The target was the uncharacterized protein ssl3177 from Synechocystis sp.

Target sequence: MMAQSATFYGNQFVGRKMANGQVYNHGRMVAAHPSLPLGTRVRVTNRRTGKSVVVTVSDRCNCSIDLSRSAFQQIANPRKGRVPVSITRL

Starting nanobody, numbered sequentially along the chain: EVQLVESGGRLVRTGGSLRLSCAASGFTSSKPTIGWFRQAPGKEREVVAAIDGIYGLTTHASFVKGRFTISRDNAKNTVYLQMNSLKPEDTAVYYCAATTHHNADTEGGYDYWGQGTQVTVSS

Folding the sequences together gives this model.
């Protein structure tokens, strides 16, 4: 949990189906996670600033967590590309 | 063990062409996105192009569109960057990088990096 980082979805994934069968767009409050059940709600907290966002696990990755672009923007500047986070199940 | 090895960087004249290669190994259970980055002296590393591992979709930075083309040879696990109409401003160390994240647009989305290959474009 302490060693986790978040990135965000790139533009090439807009319009593609996520693991839950729904279509990705940047405005959704969703995330990819390697193992949490699809539908799980999590709070992702930027460990540097304390800002957080709530997202629904909707997709899979080989990653710590990939946030939708809108969700990432609530906790960090996208120019950073990656931020250290903590993840709490709700 | 994941390894990325770039090759093909060299000195070329303005207007010339060059193809860089990135040999990728160690990705046995995933099909990573491969990106090319470049870093000129005193500048930050910037994405040049990327090719998605699953769908083969490509993206190119606007400053290279029409001049550079990323491609993949799946049989060889090798990704290429064909660079045409080279300019002195293209002088940089070129890196290939790999990610299994959904972010291929920024340096921070990539976990694996090659050592770099120098491209020098002379007047």
């Amino acid at each position: 949990m302490m060693a986790q980082s978040a990135t965000f979805y790139g533009n090439q994934f807009v319009g593609r189906k996520m693991a839950n069968g729904q279509v990705y767009n940047h405005g959704r409050m969703v995330a990819a996670h390697p193992s949490l059940p699809l539908g799980t709600r999590v709070r992702v907290t930027n460990r540097r600033t304390g800002k957080s966002v709530v997202v629904t696990v909707s997709d899979r990755c080989n990653c710590s967590i990939d946030l939708s672009r809108s969700a990432f923007q609530q906790i960090a500047n996208p120019r950073k590309g990656r931020v250290p986070v903590s993840i709490t199940r709700l | 063990e994941v390894q990325l090895v770039e090759s093909g960087g060299r000195l070329v004249r303005t207007g010339g062409s060059l193809r860089l290669s990135c040999a990728a190994s160690g990705f046995t259970s995933s099909k990573p996105t491969i990106g090319w980055f470049r870093q000129a002296p005193g500048k930050e590393r910037e994405v040049v192009a990327a090719i998605d591992g699953i769908y083969g979709l490509t993206t190119h930075a606007s400053f290279v569109k029409g001049r550079f083309t990323i491609s993949r040879d799946n049989a060889k696990n090798t990704v290429y960057l064909q660079m045409n109409s080279l300019k002195p401003e293209d002088t940089a160390v070129y890196y290939c990088a790999a990610t299994t994240h959904h972010n291929a647009d920024t340096e921070g989305g990539y976990d694996y990096w090659g050592q770099g290959t120098q491209v020098t474009v002379s007047s």

All structures and outcomes described here were computed, and none was measured experimentally.

## Step 1: position 111

The binder substitution Asp111Tyr replaced an aspartate that formed a salt bridge with target Arg82. The variant was predicted to bind more weakly than the starting design, which remained the incumbent. It could not be placed reliably on the target, possibly because tyrosine cannot supply the negative charge.

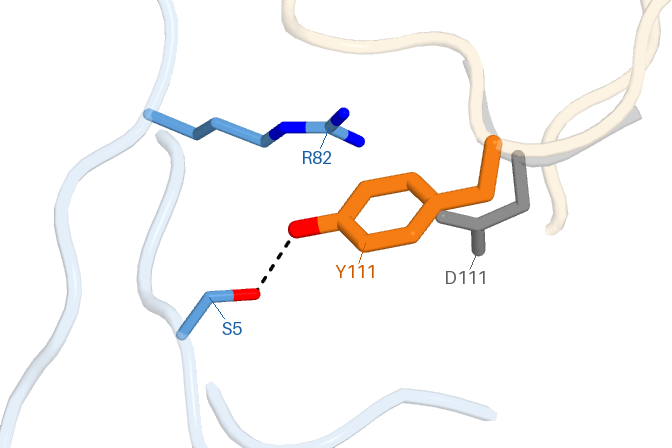
Asp111Tyr near target Ser5 and Arg82, with the old side chain gray, the new one orange and target residues blue. Throughout, dashed lines are the polar contacts of just the one model drawn; the description keeps to bonds found in a majority of the models.

## Step 2: positions 55, 57, 108 and 109

Tyr55Arg and Leu57Thr in CDR2 were combined with Gly108Glu and Gly109Ala in CDR3. Both CDR2 residues had rested against target Arg16. The Gly108 backbone had hydrogen-bonded to target Arg82, and Gly109 had grazed target Thr7, Gly81 and Arg82.

Predicted binding was stronger, and all four substitutions were carried forward. Glu108 kept the backbone bond and added packing against target Gly81, while binder His101 gained a hydrogen bond to target Arg82. Arg55 lay against target Arg16 despite their like charges, Thr57 had no steady contact, and Ala109 stayed marginal. Binder Asn103 and Asp105 lost some contacts. The added CDR3 interactions may have helped, but no substitution was isolated.

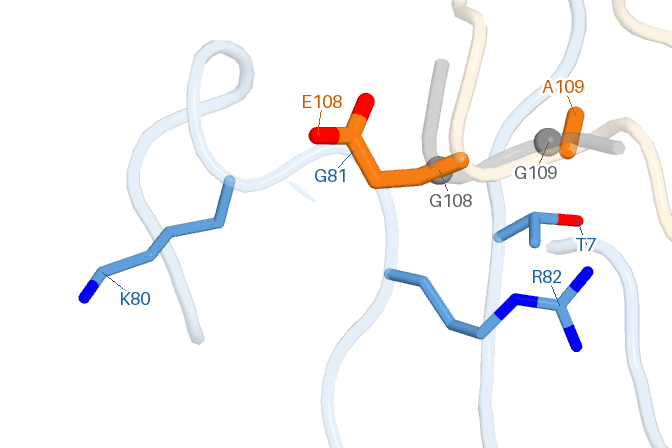
Gly108Glu and Gly109Ala with target Thr7, Lys80, Gly81 and Arg82.

## Step 3: position 102

His102Met replaced a ring that lay against target Tyr9, Phe13 and Cys61 and hydrogen-bonded to target Asp66. The variant came out behind in the prediction and was dropped. Methionine still met both aromatic residues and kept a backbone bond to Asp66, but lost the side-chain bond, the Cys61 contact and a backbone bond to target Gly10. Binder Asp52 also lost its salt bridge to target Arg16. Histidine probably suited this site by combining a flat ring with polar nitrogens.

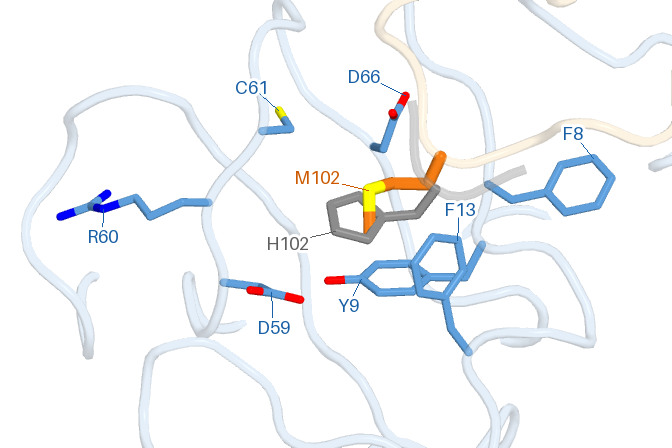
His102Met among target Tyr9, Phe13, Cys61 and Asp66.

## Step 4: positions 100 and 109

Thr100Gln was paired with Ala109Leu. Thr100 had packed against target Asn62 and hydrogen-bonded to its backbone, while Ala109 had brushed target Thr7 and Arg82. Predicted binding was much weaker, so the incumbent stayed. No dependable complex emerged; either larger side chain may have crowded the loop.

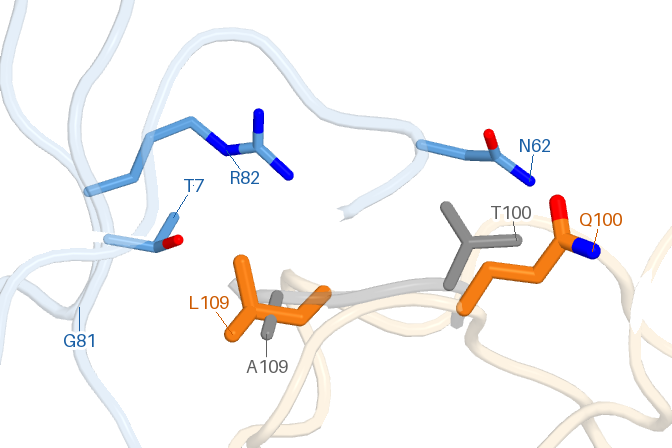
Thr100Gln and Ala109Leu with target Thr7, Asn62, Gly81 and Arg82.

## Step 5: positions 101, 103, 108 and 111

This step combined His101Arg, Asn103Tyr, Glu108Trp and Asp111Trp. His101 had hydrogen-bonded to target Thr7, Asp66 and Arg82, and Asn103 to the target Phe8 backbone. Both acidic residues had engaged Arg82. The variant fell far behind in the prediction and was discarded. Its binding mode was uncertain, plausibly because bulky side chains disrupted several polar contacts at once.

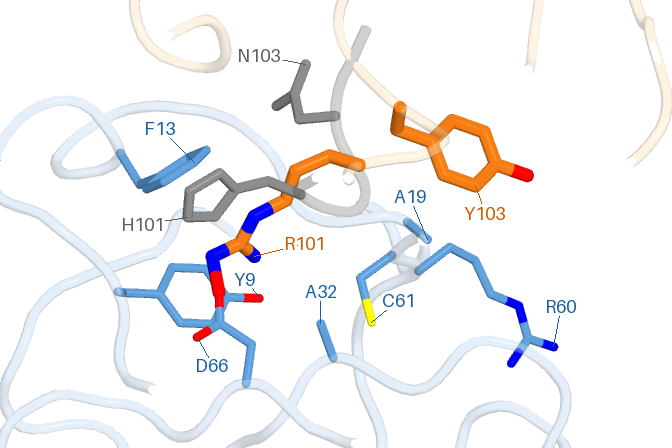
His101Arg and Asn103Tyr near target Tyr9, Phe13 and Asp66, with the old binder laid onto the new pose.

## Step 6: positions 106, 108, 109 and 111

Thr106Tyr, Glu108Gln, Ala109Phe and Asp111Glu altered the stretch facing target Gly81 and Arg82, where Thr106 and Glu108 had both touched the glycine. The design was predicted to bind much more weakly and was not kept. No trustworthy arrangement was found, though the new aromatic rings or the longer acid may have fitted poorly.

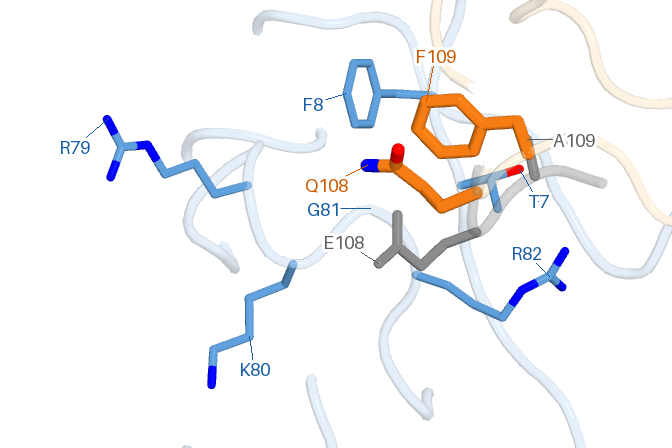
Glu108Gln and Ala109Phe with target Thr7, Phe8, Gly81 and Arg82.

## Step 7: positions 55 and 104

Arg55Tyr restored the original residue beside target Arg16, and Ala104Leu enlarged one that scarcely reached target Gln12. Predicted binding was essentially unchanged, and the incumbent was retained. Tyr55 met Arg16 without the charge repulsion, Leu104 packed against target Gln12 and Phe13, and binder Thr57 and Asp105 gained hydrogen bonds. These contacts did not explain the absence of a gain.

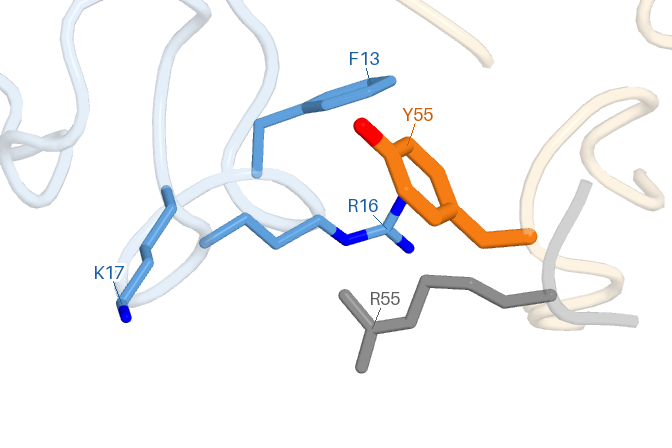
Arg55Tyr beside target Phe13, Arg16 and Lys17.

## Step 8: positions 102 and 108

His102Arg replaced the ring bonded to target Asp66, and Glu108Gly removed the side chain beside target Gly81. The pair came out far behind in the prediction and was rejected. The complex could not be modelled with confidence. Although arginine can pair with aspartate, it may have been too long for the histidine site.

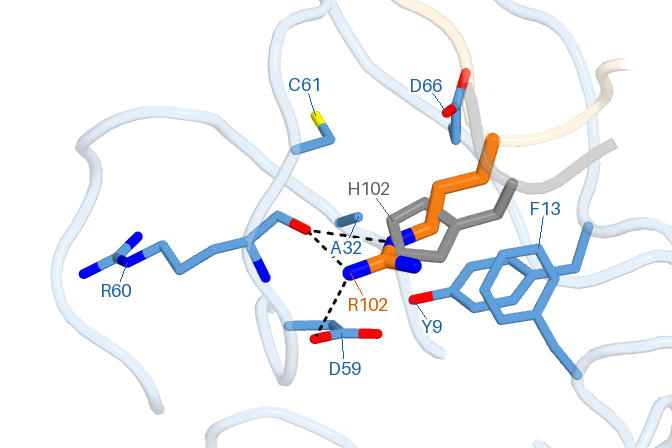
His102Arg among target Tyr9, Phe13, Asp59 and Asp66.

## Step 9: positions 101, 102, 105 and 108

His101Tyr and His102Arg replaced both histidines bonded to target Asp66. Asp105Arg changed a residue lightly touching target Gln12, and Glu108Tyr one contacting target Gly81 and Arg82. Much weaker predicted binding left the incumbent in place. New contacts could not be assigned, but losing both histidines was a plausible cause.

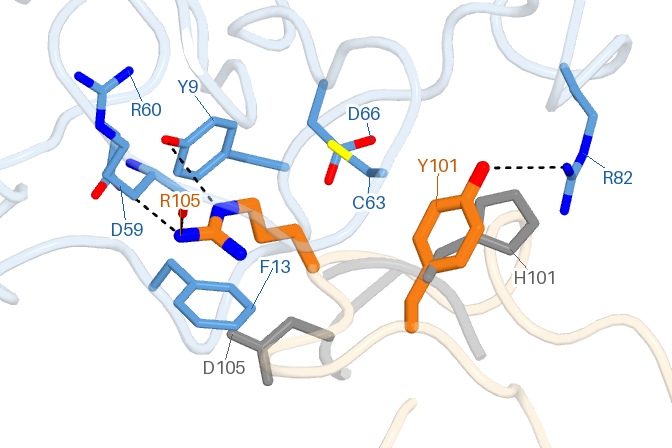
His101Tyr and Asp105Arg near target Tyr9, Asp66 and Arg82, with the old binder laid onto the new pose.

## Step 10: positions 30, 33, 104 and 111

Ser30Tyr and Thr33Val in CDR1 accompanied Ala104Gly and Asp111Glu. Ser30 and Ala104 had skimmed target Asn62 and Gln12, respectively, Thr33 had no stable partner, and Asp111 had paired with target Arg82. This variant was predicted to bind far more weakly and was set aside. Its placement was unreliable. Asp111Glu, shared with step 6, hinted that charge alone was insufficient there, although it was never tested singly.

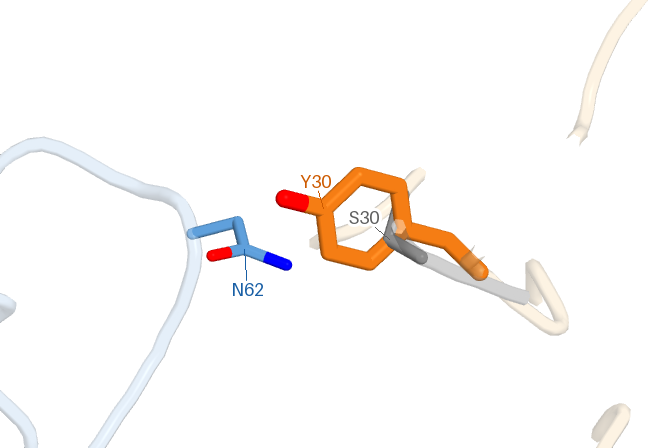
Ser30Tyr beside target Asn62.

## Step 11: positions 102 and 109

His102Val shortened the side chain against target Tyr9 and Phe13, while Ala109Trp enlarged one near target Thr7 and Arg82. The prediction put the variant far behind the incumbent, which stayed. No clear pose resulted. Valine's inability to hydrogen-bond through its side chain, or tryptophan's bulk, may have been responsible.

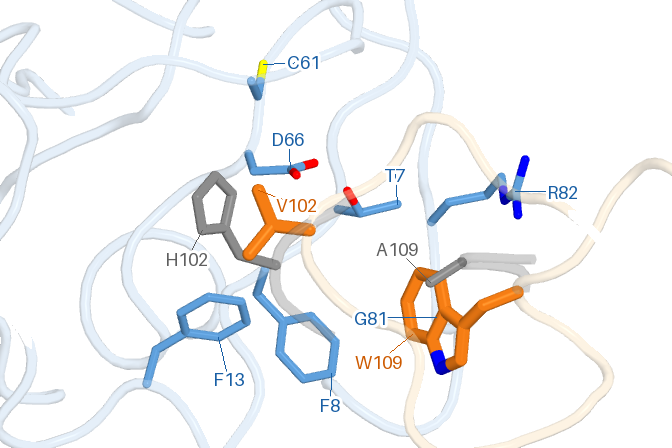
His102Val and Ala109Trp with target Thr7, Phe13, Asp66 and Arg82.

## Step 12: positions 55, 99, 108 and 109

Arg55Tyr, Thr99Ser, Glu108Gln and Ala109Asp were made together. Arg55 had touched target Arg16, Thr99 had no lasting contact, and the other two had bordered target Arg82. Predicted binding was much weaker, and none was kept. Without a reliable complex the cause remained open, though every replacement of Ala109 by a larger residue had accompanied a large setback.

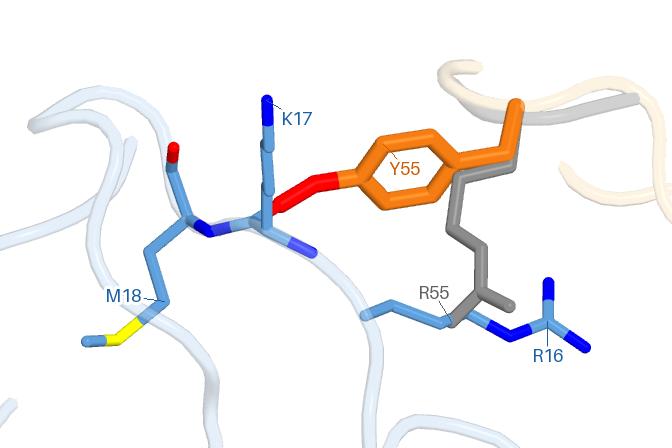
Arg55Tyr near target Arg16, Lys17 and Met18, with the old binder laid onto the new pose.

## Step 13: position 111

Asp111Trp replaced the salt-bridge partner of target Arg82. This single substitution came out far behind in the prediction and was discarded. As with tyrosine in step 1, the binder found no well-defined position, suggesting that a small acid suited this site better than an aromatic ring.

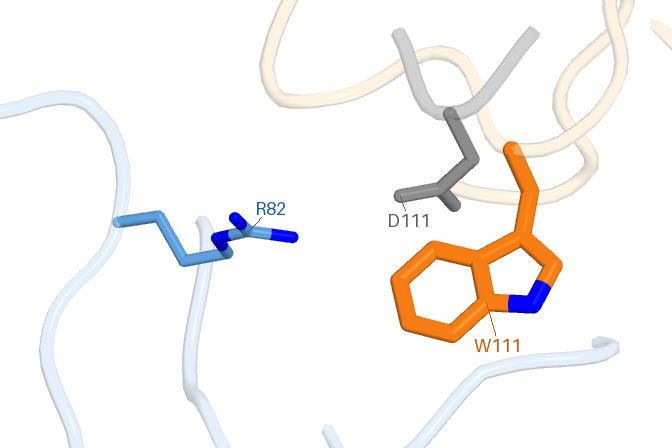
Asp111Trp beside target Arg82.

## Step 14: positions 104 and 106

Ala104Leu and Thr106Leu changed residues that had grazed target Gln12 and rested against target Gly81, respectively. The design was predicted to bind much more tightly and became the incumbent.

Leu104 covered target Gln12 and Phe13, and Leu106 reached target Thr7, Phe8 and Gly81. Binder Asn103, Asp105 and Glu108 gained contacts with target Tyr9, Gln12 and Arg82, respectively, while binder His101 lost its bond to Arg82. Burying aromatic target surface under the leucines probably helped. Because Ala104Leu had brought no net gain alongside Arg55Tyr, Leu106 or the pairing may have been decisive.

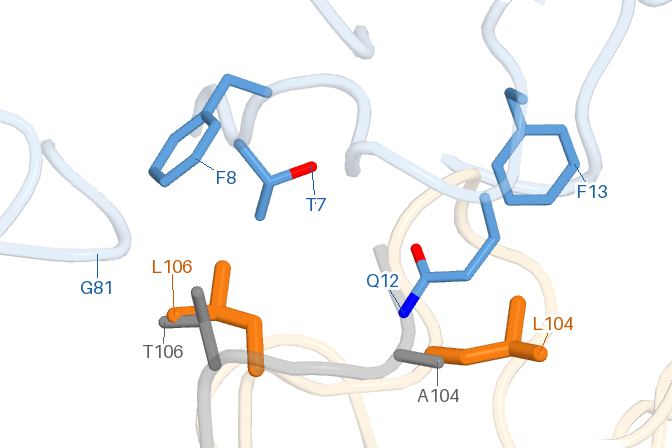
Ala104Leu and Thr106Leu with target Thr7, Phe8, Gln12, Phe13 and Gly81.

## Step 15: position 108

Glu108Gln neutralized a residue that packed against target Gly81 and Arg82 and hydrogen-bonded to the latter through its backbone. It came out slightly ahead in the prediction and was carried forward. The contacts were unchanged and did not explain the small gain, but a negative charge appeared unnecessary here.

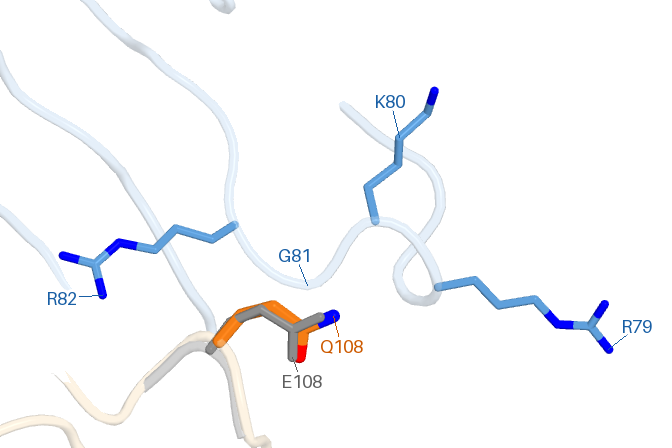
Glu108Gln beside target Arg79, Lys80, Gly81 and Arg82.

## Step 16: positions 57, 103, 104 and 105

This step introduced Thr57Asp, Asn103Gln, Leu104Val and Asp105Gln. Thr57 had just reached target Arg16, and Asn103 had contacted target Phe8, Tyr9 and Gly10. Leu104 had covered target Gln12 and Phe13, with Asp105 hydrogen-bonded to Gln12.

Predicted binding was weaker, so the incumbent stood. Asp57 formed a salt bridge with Arg16, and Gln103 kept the bond to the Phe8 backbone while shifting its packing onto that residue. However, Val104 no longer reached Phe13, and Gln105 made no steady contact. These losses may have outweighed the new charge pair.

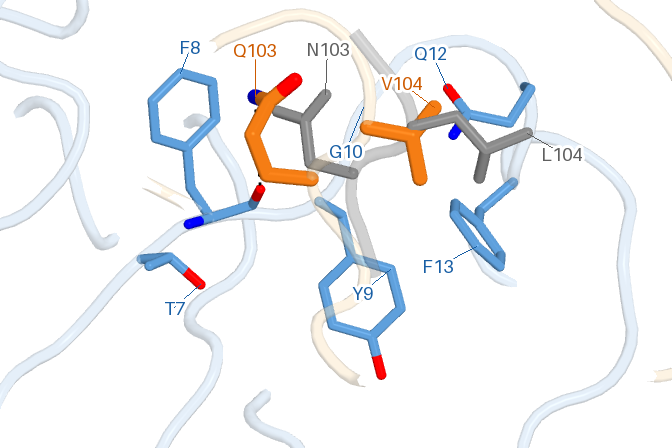
Asn103Gln and Leu104Val with target Phe8, Tyr9, Gly10, Gln12 and Phe13.

## Step 17: positions 59, 100, 104 and 106

Thr59Gln, Thr100Tyr, Leu104Gln and Leu106His were combined. Thr59 had brushed target Gln12, Thr100 had bonded to the target Asn62 backbone, and the leucines had lain against target Phe13 and Phe8. The variant was predicted to bind more weakly and was not adopted.

Gln59 remained peripheral, and Tyr100 touched Asn62 without the hydrogen bond. Gln104 and His106 still met the phenylalanines, and Gln104 bonded to Gln12, but binder Asp105 lost its own bond there and binder Asn103 lost packing. Polar side chains may have covered the aromatic surface less favorably.

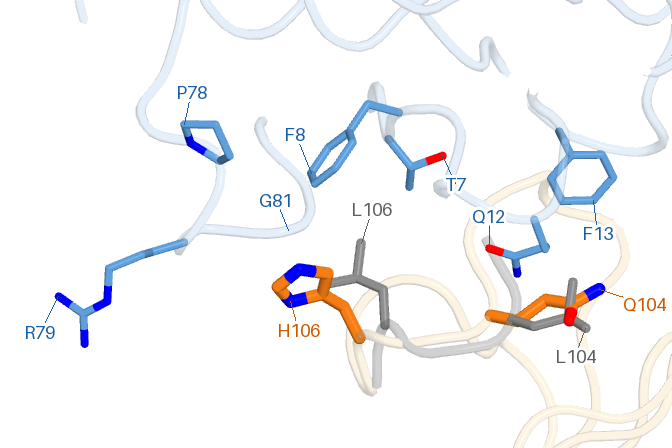
Leu104Gln and Leu106His with target Phe8, Gln12, Phe13, Arg79 and Gly81.

## Final design and target preferences

The best design, from step 15, carried Tyr55Arg, Leu57Thr, Ala104Leu, Thr106Leu, Gly108Gln and Gly109Ala. It was predicted to bind much more tightly than the start, with a confidently modelled interface.

Final sequence: EVQLVESGGRLVRTGGSLRLSCAASGFTSSKPTIGWFRQAPGKEREVVAAIDGIRGTTTHASFVKGRFTISRDNAKNTVYLQMNSLKPEDTAVYYCAATTHHNLDLEQAYDYWGQGTQVTVSS

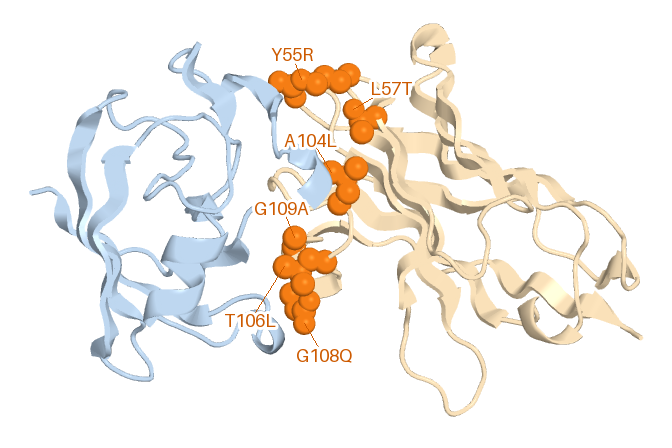
The final complex, with the target pale blue, the binder pale orange and side chains differing from the start as orange spheres.

The predictions favored an interface carried by CDR3, with its polar core intact: His101 and His102 bonded to target Asp66, Thr100 and Asn103 bonded to the target backbone at Asn62 and Phe8, and Asp111 paired with target Arg82. Around that core they favored leucines at binder positions 104 and 106 against target Phe13 and Phe8, with Asp105 bonded to target Gln12. Glutamine was slightly preferred to glutamate at 108, while CDR2 showed no clear preference beside target Arg16.

The predictions disfavored replacing His102 or placing an aromatic residue at 111. On evidence from combined substitutions only, they also argued against replacing Thr100, His101 or Asn103, lengthening Asp111, making the leucines smaller or polar, and exceeding alanine's size at 109.